# Nanobody contacts with a RelE/ParE family toxin

The target is a type II toxin-antitoxin system RelE/ParE family toxin from Chitinophagaceae.

Target sequence: MIYNVVFSDRSRKELEESWAWYEERQYGLGDRFSEAVINVIEQIETDPDKGLSRNTRFREAIVKTFPFLVIYRVDKQDKVIFIHSIFHSNRNPRGKYKV

Starting nanobody, numbered sequentially along the chain: QVQLQESGGGSVQAGGSLTLSCAASGYTSSILTMGWFRQAPGKENEGVAAISLLIGRTTYADSVKGRFTISRDNAKDTVYLRMNSLKPEDTAIYYCASLTRRLGGGPRKVYWGQGTQVTVSS

Every structure and outcome here is a computed prediction, and none has been confirmed by experiment.

## CDR2, CDR3 and the target's helices

Trial 1 makes Leu54Val/Arg57Trp/Leu103Lys in the starting nanobody, the first parent. In CDR2, Leu54 rests against the target's Phe7, Leu15 and Ile38, while Arg57 lies on Trp19 and forms a salt bridge with Asp31. Leu103 in CDR3 only grazes the target's Glu45. The variant complex is predicted to bind far less tightly than the parent, and no reliable pose emerges. Valine may be too short for the hydrophobic patch, and tryptophan cannot supply the salt bridge, but the substitutions cannot be judged separately.

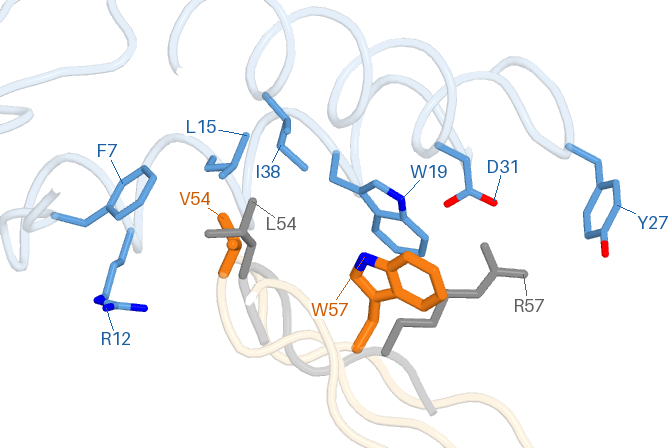
Leu54Val/Arg57Trp near the target's Phe7, Leu15, Trp19, Asp31 and Ile38, with old side chains gray, new ones orange and target residues blue. Only one of the repeated predictions is pictured each time, with dashes for its possible hydrogen bonds; the discussion ignores those that don't recur across predictions.

Trial 2 makes Leu103Gly/Arg108Leu in CDR3. Leu103 is at the margin of the interface, whereas Arg108 forms salt bridges with the target's Glu35 and Glu42 and a hydrogen bond with Asn39. The variant is expected to bind much less avidly than the parent, and it finds no dependable placement. Leucine can make none of these polar interactions, which is a plausible cause, although glycine may also loosen the loop.

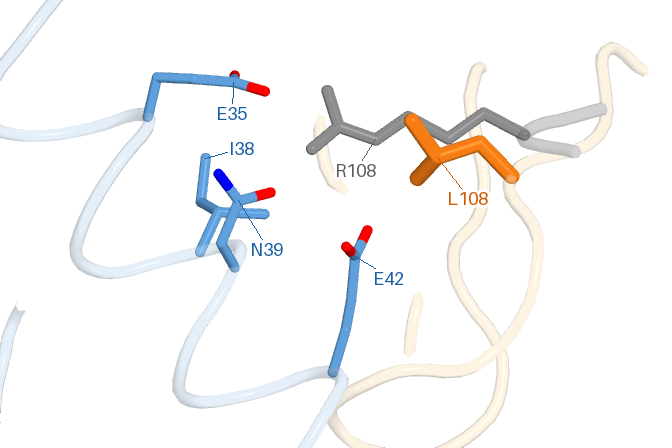
Arg108Leu, overlaid on the parent's pose, with the target's Glu35, Ile38, Asn39 and Glu42.

## The target's amino terminus

Trial 3 makes Tyr27Met in CDR1, where the binder's tyrosine sits against the target's Ile2. Once this substitution is made, the predicted interaction is strengthened. Met27 keeps the Ile2 contact, and the binder's Arg101 gains a hydrogen bond to the backbone of the target's Tyr3. A slimmer, more flexible side chain may let the neighboring loop settle against the target. This variant becomes the parent.

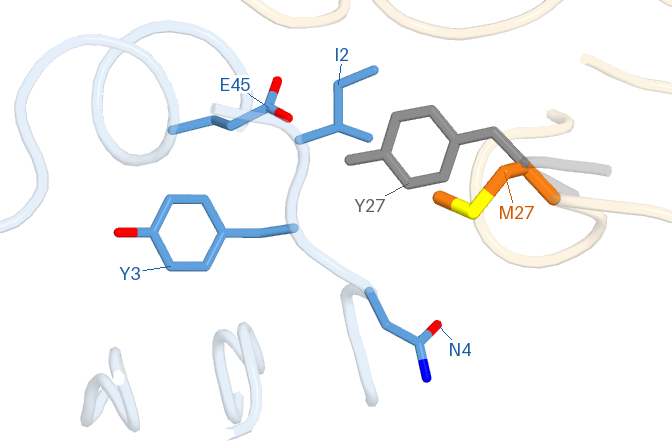
Tyr27Met beside the target's Ile2, Tyr3, Asn4 and Glu45.

Trial 4 makes Arg101Lys in CDR3. Besides bonding to the target's Tyr3 backbone, the arginine touches Val5 and Glu42 and pairs with Glu45. The model suggests that this substitution leaves affinity far lower than before, with no trustworthy pose. Since lysine keeps the charge, charge alone appears insufficient. Arginine reaches farther, and its flat guanidinium group can donate hydrogen bonds in several directions, probably serving the backbone and the carboxylate at once.

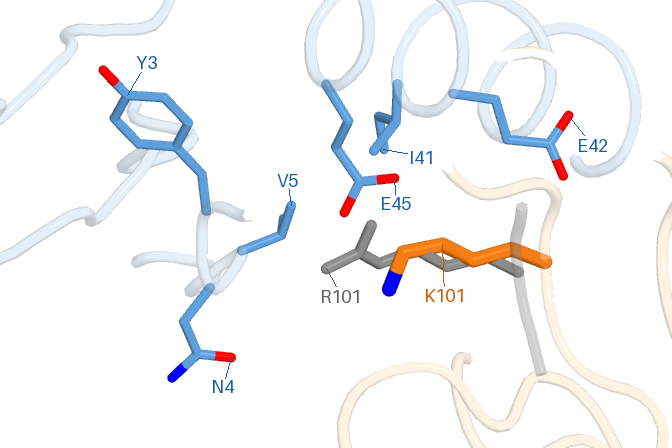
Arg101Lys among the target's Tyr3, Asn4, Val5, Ile41, Glu42 and Glu45.

## Around the target's Ile38

Trial 5 makes Leu32Ala/Leu54Val/Gly104Leu. The binder's Leu32 in CDR1 and Leu54 both meet the target's Ile38, with Leu54 also reaching Phe7 and Leu15. Gly104 in CDR3 just brushes Glu45. What the set produces is much weaker predicted binding, without a settled pose. Shortening both leucines probably leaves the hydrophobic patch poorly covered, though the added bulk at 104 could contribute.

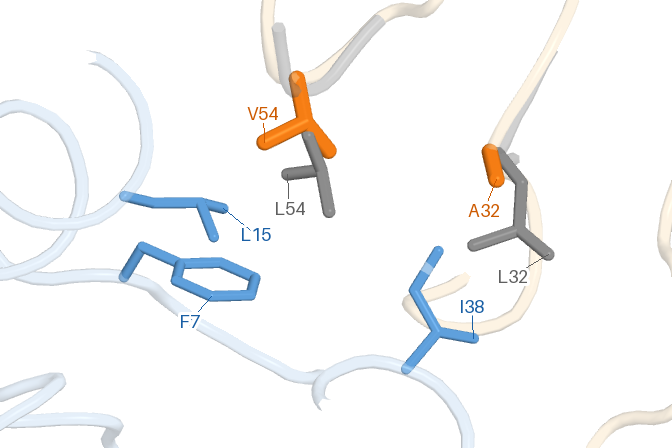
Leu32Ala/Leu54Val, superimposed on the parent's pose, with the target's Phe7, Leu15 and Ile38.

Trial 6 makes Leu32Ile/Ser52Lys/Gly104Lys. Leu32 contacts the target's Ile38, Ser52 in CDR2 has no consistent partner, and Gly104 lies at the edge of Glu45. The modelled interface is likely better than the parent's. Ile32 still covers Ile38, while Lys52 lightly touches the target's Asp31 and Lys104 its Thr46. The binder's Leu54 gains a backbone hydrogen bond to Arg12. Lost are the hydrogen bonds from Ser29 to the target's Asn4 and from Arg57 to the target's Tyr27, along with Arg101's contact with Val5.

Keeping hydrophobic bulk while adding positive charge near an acidic surface may explain the gain, but no single substitution can take the credit. All three are carried forward.

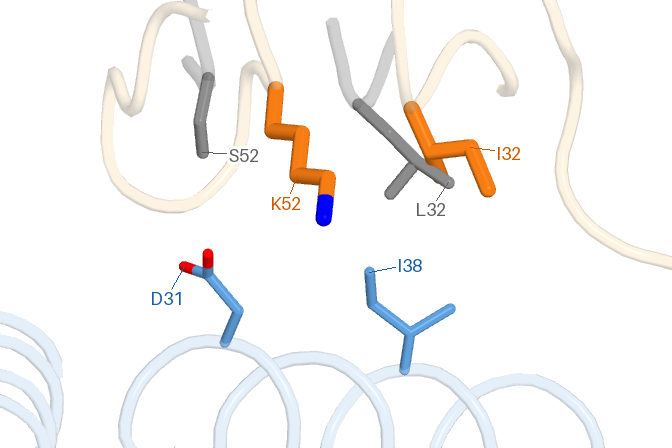
Leu32Ile/Ser52Lys with the target's Asp31 and Ile38.

## CDR3 between Ile2 and the glutamates

Trial 7 makes Ser29Asp/Arg101Ser/Gly105Thr. Ser29 in CDR1 skims the target's Ile2, Tyr3 and Asn4, and Gly105 in CDR3 skims Thr46. Arg101 engages Tyr3, Glu42 and Glu45. The variant complex is expected to bind far less tightly than the parent, and its pose is unresolved. Serine has neither arginine's reach nor its charge, so the result fits trial 4, although the other substitutions may add to the loss.

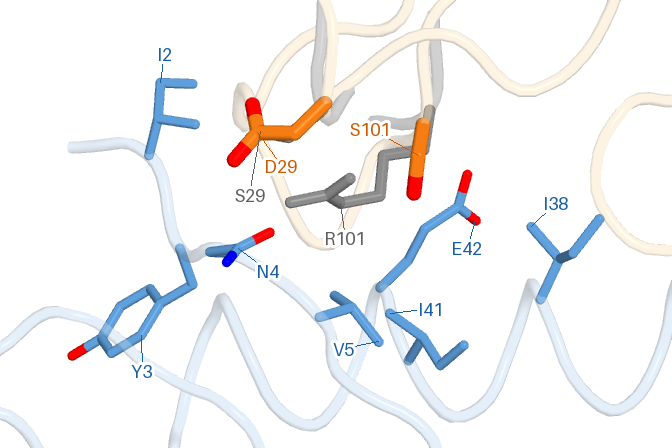
Ser29Asp/Arg101Ser, laid onto the parent's pose, near the target's Ile2, Tyr3, Asn4, Val5 and Glu42.

Trial 8 makes Leu99Lys/Leu103Val in CDR3. Leu99 has no regular contact with the target, and Leu103 now leans on its Ile2. The variant is predicted to bind more avidly than the parent. Val103 keeps the Ile2 contact and Lys99 finds no steady partner, so the contacts do not explain the gain. A subtle change in loop shape or overall charge is possible. Both substitutions join the parent.

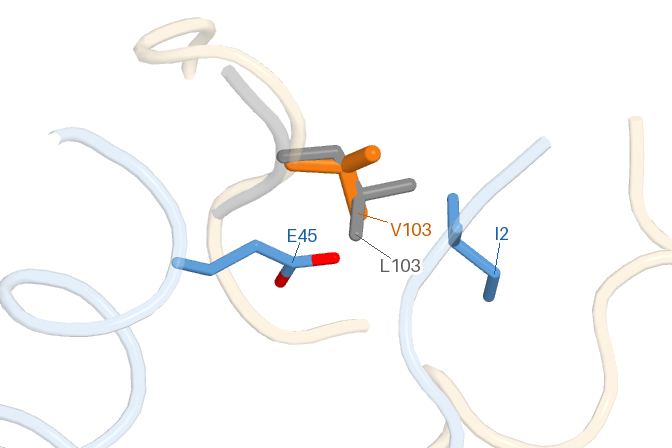
Leu103Val beside the target's Ile2 and Glu45.

Trial 9 makes Val103Lys/Arg108Leu. Val103 touches the target's Ile2, and Arg108 still engages Glu35, Asn39 and Glu42. Once the pair is introduced, the predicted interaction is severely undermined and no convincing pose remains. Net charge is unchanged, which suggests that its location matters: a lysine beside hydrophobic Ile2 seems a poor exchange for an arginine between two glutamates.

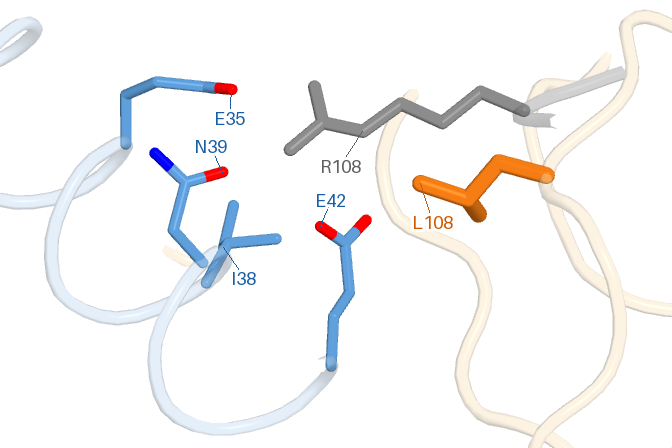
Arg108Leu, placed on the parent's pose, facing the target's Glu35, Ile38, Asn39 and Glu42.

Trial 10 makes Gly105Leu/Arg108Tyr. Gly105 has only a glancing contact with the target's Thr46, while Arg108 holds its two salt bridges and its hydrogen bond. The model suggests that the pair leaves affinity lower than before. Tyr108 merely brushes Asn39 and Glu42, and Leu105 brushes Glu42 and Thr46. Elsewhere, the binder's Ser30 meets Ile2, Arg101 meets Ile41, and Arg102 hydrogen bonds to Asn39. These additions apparently cannot repay the missing salt bridges. The parent stays.

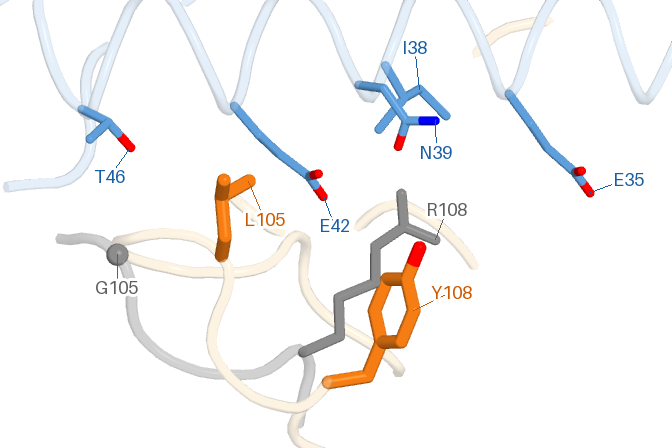
Gly105Leu/Arg108Tyr along the target's Glu35, Ile38, Asn39, Glu42 and Thr46.

## Trp19 and its acidic neighbors

Trial 11 makes Met27Leu/Arg57Tyr. Met27 contacts the target's Ile2. Arg57 lies against the target's Trp19, Tyr27 and Asp31, with salt bridges to Glu23 and Asp31. What this produces is much weaker predicted binding. Leu27 retains Ile2, but Tyr57 keeps only Trp19, and Leu54 loses its backbone bond to Arg12. Position 57 is the likelier cause, since an aromatic ring can pack against tryptophan but offers no charge to the surrounding carboxylates.

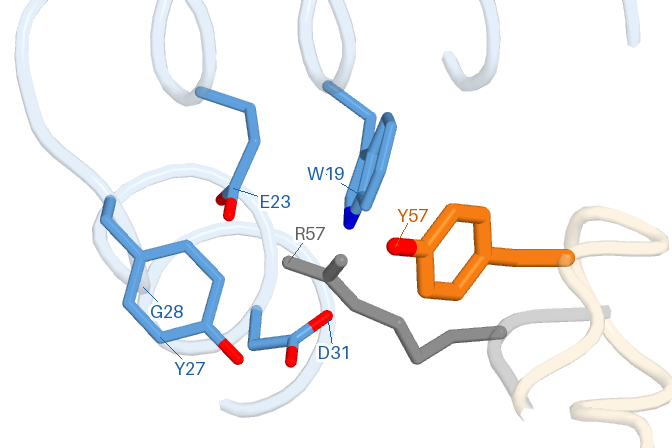
Arg57Tyr with the target's Trp19, Glu23, Tyr27, Gly28 and Asp31.

Trial 12 makes Ser30Glu/Arg57Tyr/Arg102Gln. Ser30 in CDR1 grazes the target's Ile2, and Arg57 bridges Glu23 and Asp31 beside Trp19. Arg102 in CDR3 holds Glu42 through packing, a salt bridge and a backbone hydrogen bond. The modelled interface is likely far worse than the parent's, and no pose can be trusted. Removing two positive charges and adding a negative one probably suits this acidic face poorly.

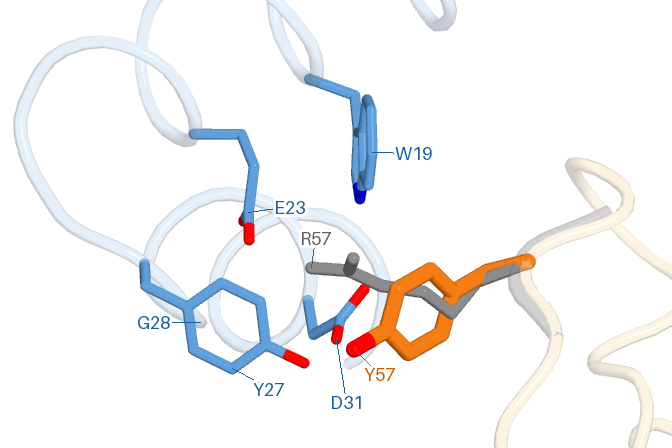
Arg57Tyr, overlaid on the parent's pose, near the target's Trp19, Glu23, Tyr27 and Asp31.

## The edge at Tyr3 and Glu45

Trial 13 makes Arg101Leu/Val103Ser. Arg101 links the target's Tyr3 backbone to Glu45 and touches Glu42, while Val103 rests on Ile2. The variant complex is predicted to bind far less tightly than the parent. Leu101 packs against Val5 and Glu42 but makes neither polar link. Ser103 and the Lys104 backbone hydrogen bond to Glu45, and Ser29 regains Asn4. Meanwhile, the binder's Ile32 loses Ile38, Leu54 loses its bond to Arg12, and Arg57 loses the target's Tyr27. Neutral hydrogen bonds seem unable to replace Arg101's anchoring, though the change at 103 may share the blame.

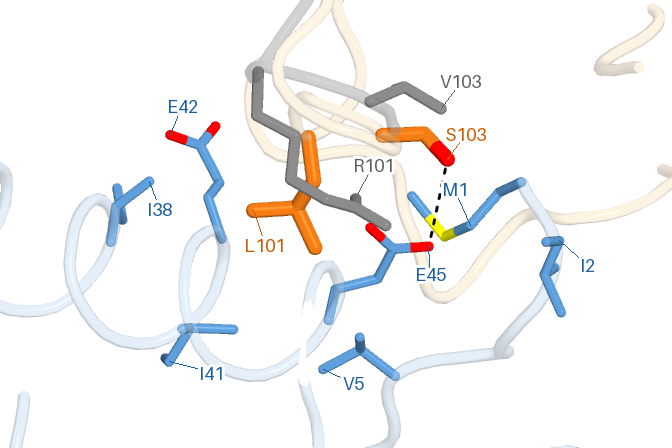
Arg101Leu/Val103Ser among the target's Ile2, Val5, Ile41, Glu42 and Glu45.

Trial 14 makes Met27Tyr/Ile32Leu/Pro107Glu, restoring two starting residues. Met27 touches the target's Ile2, Ile32 touches Ile38, and Pro107 in CDR3 has no lasting contact. The variant is expected to bind less avidly than the parent. The binder's Tyr27 spreads over Ile2, Tyr3 and Asn4 and hydrogen bonds to the Tyr3 backbone and Glu45. Leu32 keeps Ile38, Glu107 has no steady partner, Ser29 bonds to Asn4, and Lys104 reaches Met1. However, Leu54 loses its bond to Arg12, and Arg57 no longer packs against Asp31.

The direction agrees with trial 3. Extra contacts at one end may come at the other end's expense, and the added negative charge could also matter.

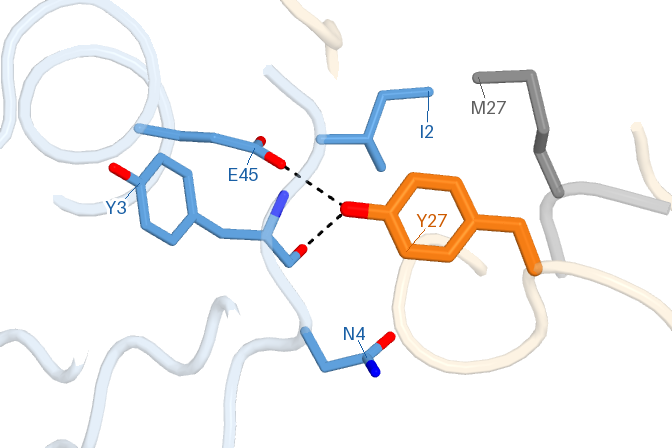
Met27Tyr against the target's Ile2, Tyr3, Asn4 and Glu45.

## The helix bearing Leu15 and Glu16

Trial 15 makes Ser29Val/Ile55Val/Arg108Asn. Ser29 skims the target's Ile2, Tyr3 and Asn4. Ile55 in CDR2 covers Leu15, Glu16 and Trp19, and Arg108 engages Glu35, Asn39 and Glu42. Once these substitutions are made, the predicted interaction is greatly undermined. The binder shifts: Val29 lands on Ile38 and Ile41, Val55 keeps only Leu15 and Trp19, and Asn108 has no stable contact. Its Lys52, Leu54 and Asn74 pick up the target's Trp19, Val37 and Arg12, respectively, while Met27 and Ile32 lose their partners and Leu54 its backbone bond. Losing Arg108 may free the binder to slide, with Val29 favoring a different resting place.

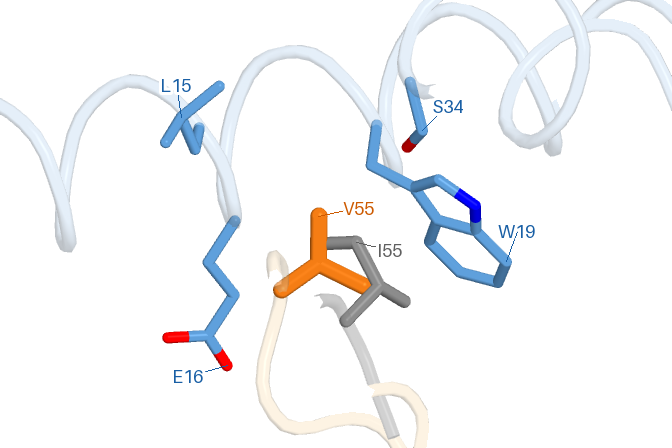
Ile55Val beside the target's Leu15, Glu16, Trp19 and Ser34.

Trial 16 makes Ile55Glu/Arg102Thr/Arg108Leu. Ile55 lies on the target's Leu15, Glu16 and Trp19, both arginines pair with Glu42, and Arg108 also reaches Glu35 and Asn39. The model suggests that the set leaves affinity far lower than before, with no credible pose. A carboxylate at 55 would face hydrophobic residues and a like charge, while Glu42 would lose both salt bridges. Either effect could account for the result.

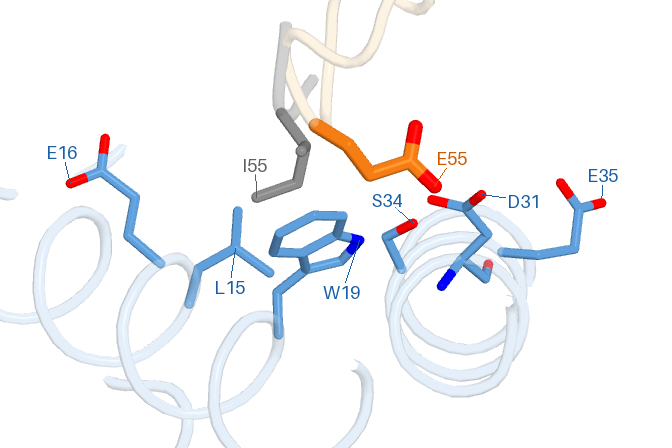
Ile55Glu, superimposed on the parent's pose, near the target's Leu15, Glu16, Trp19 and Asp31.

## The interface as a whole

The best design overall comes from trial 8 and carries Tyr27Met/Leu32Ile/Ser52Lys/Leu99Lys/Leu103Val/Gly104Lys. It is predicted to bind far better than the starting nanobody, and its interface is modelled with moderate confidence. In this model, Lys52 forms a salt bridge with the target's Asp31.

Final sequence: QVQLQESGGGSVQAGGSLTLSCAASGMTSSIITMGWFRQAPGKENEGVAAIKLLIGRTTYADSVKGRFTISRDNAKDTVYLRMNSLKPEDTAIYYCASKTRRVKGGPRKVYWGQGTQVTVSS

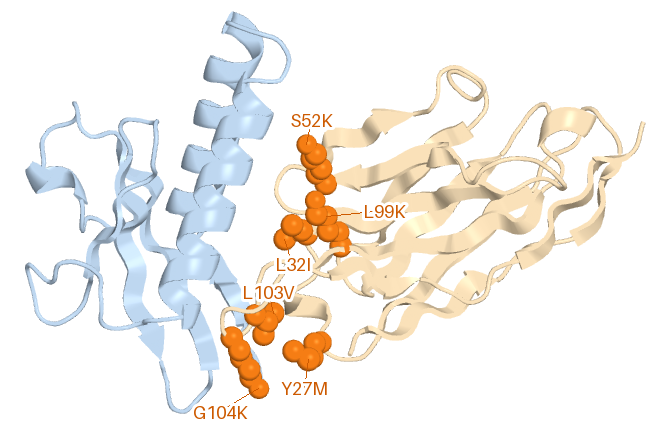
The whole final complex, with the target pale blue, the binder pale orange and side chains that differ from the start shown as orange spheres.

The predictions favor a binder that covers the target's hydrophobic patch and meets the surrounding acids with long, positive side chains. The clearest case is Arg101, which links the target's Tyr3 backbone and Glu45, and where even lysine is disfavored. The other favored pairings rest on combined substitutions: the binder's Arg57 with Trp19, Glu23 and Asp31, Lys52 with Asp31, Arg102 with Glu42, and Arg108 with Glu35, Asn39 and Glu42.

For packing, the predictions favor full-sized aliphatic side chains: the binder's Ile32, Leu54 and Ile55 over the target's Phe7, Leu15, Trp19 and Ile38. At the target's Ile2, they prefer methionine to tyrosine at binder position 27 and accept a compact valine at 103. They argue against shortening the side chains over the central patch, adding negative charge near the acidic face, or trading the interface arginines for neutral residues, even when new contacts appear elsewhere.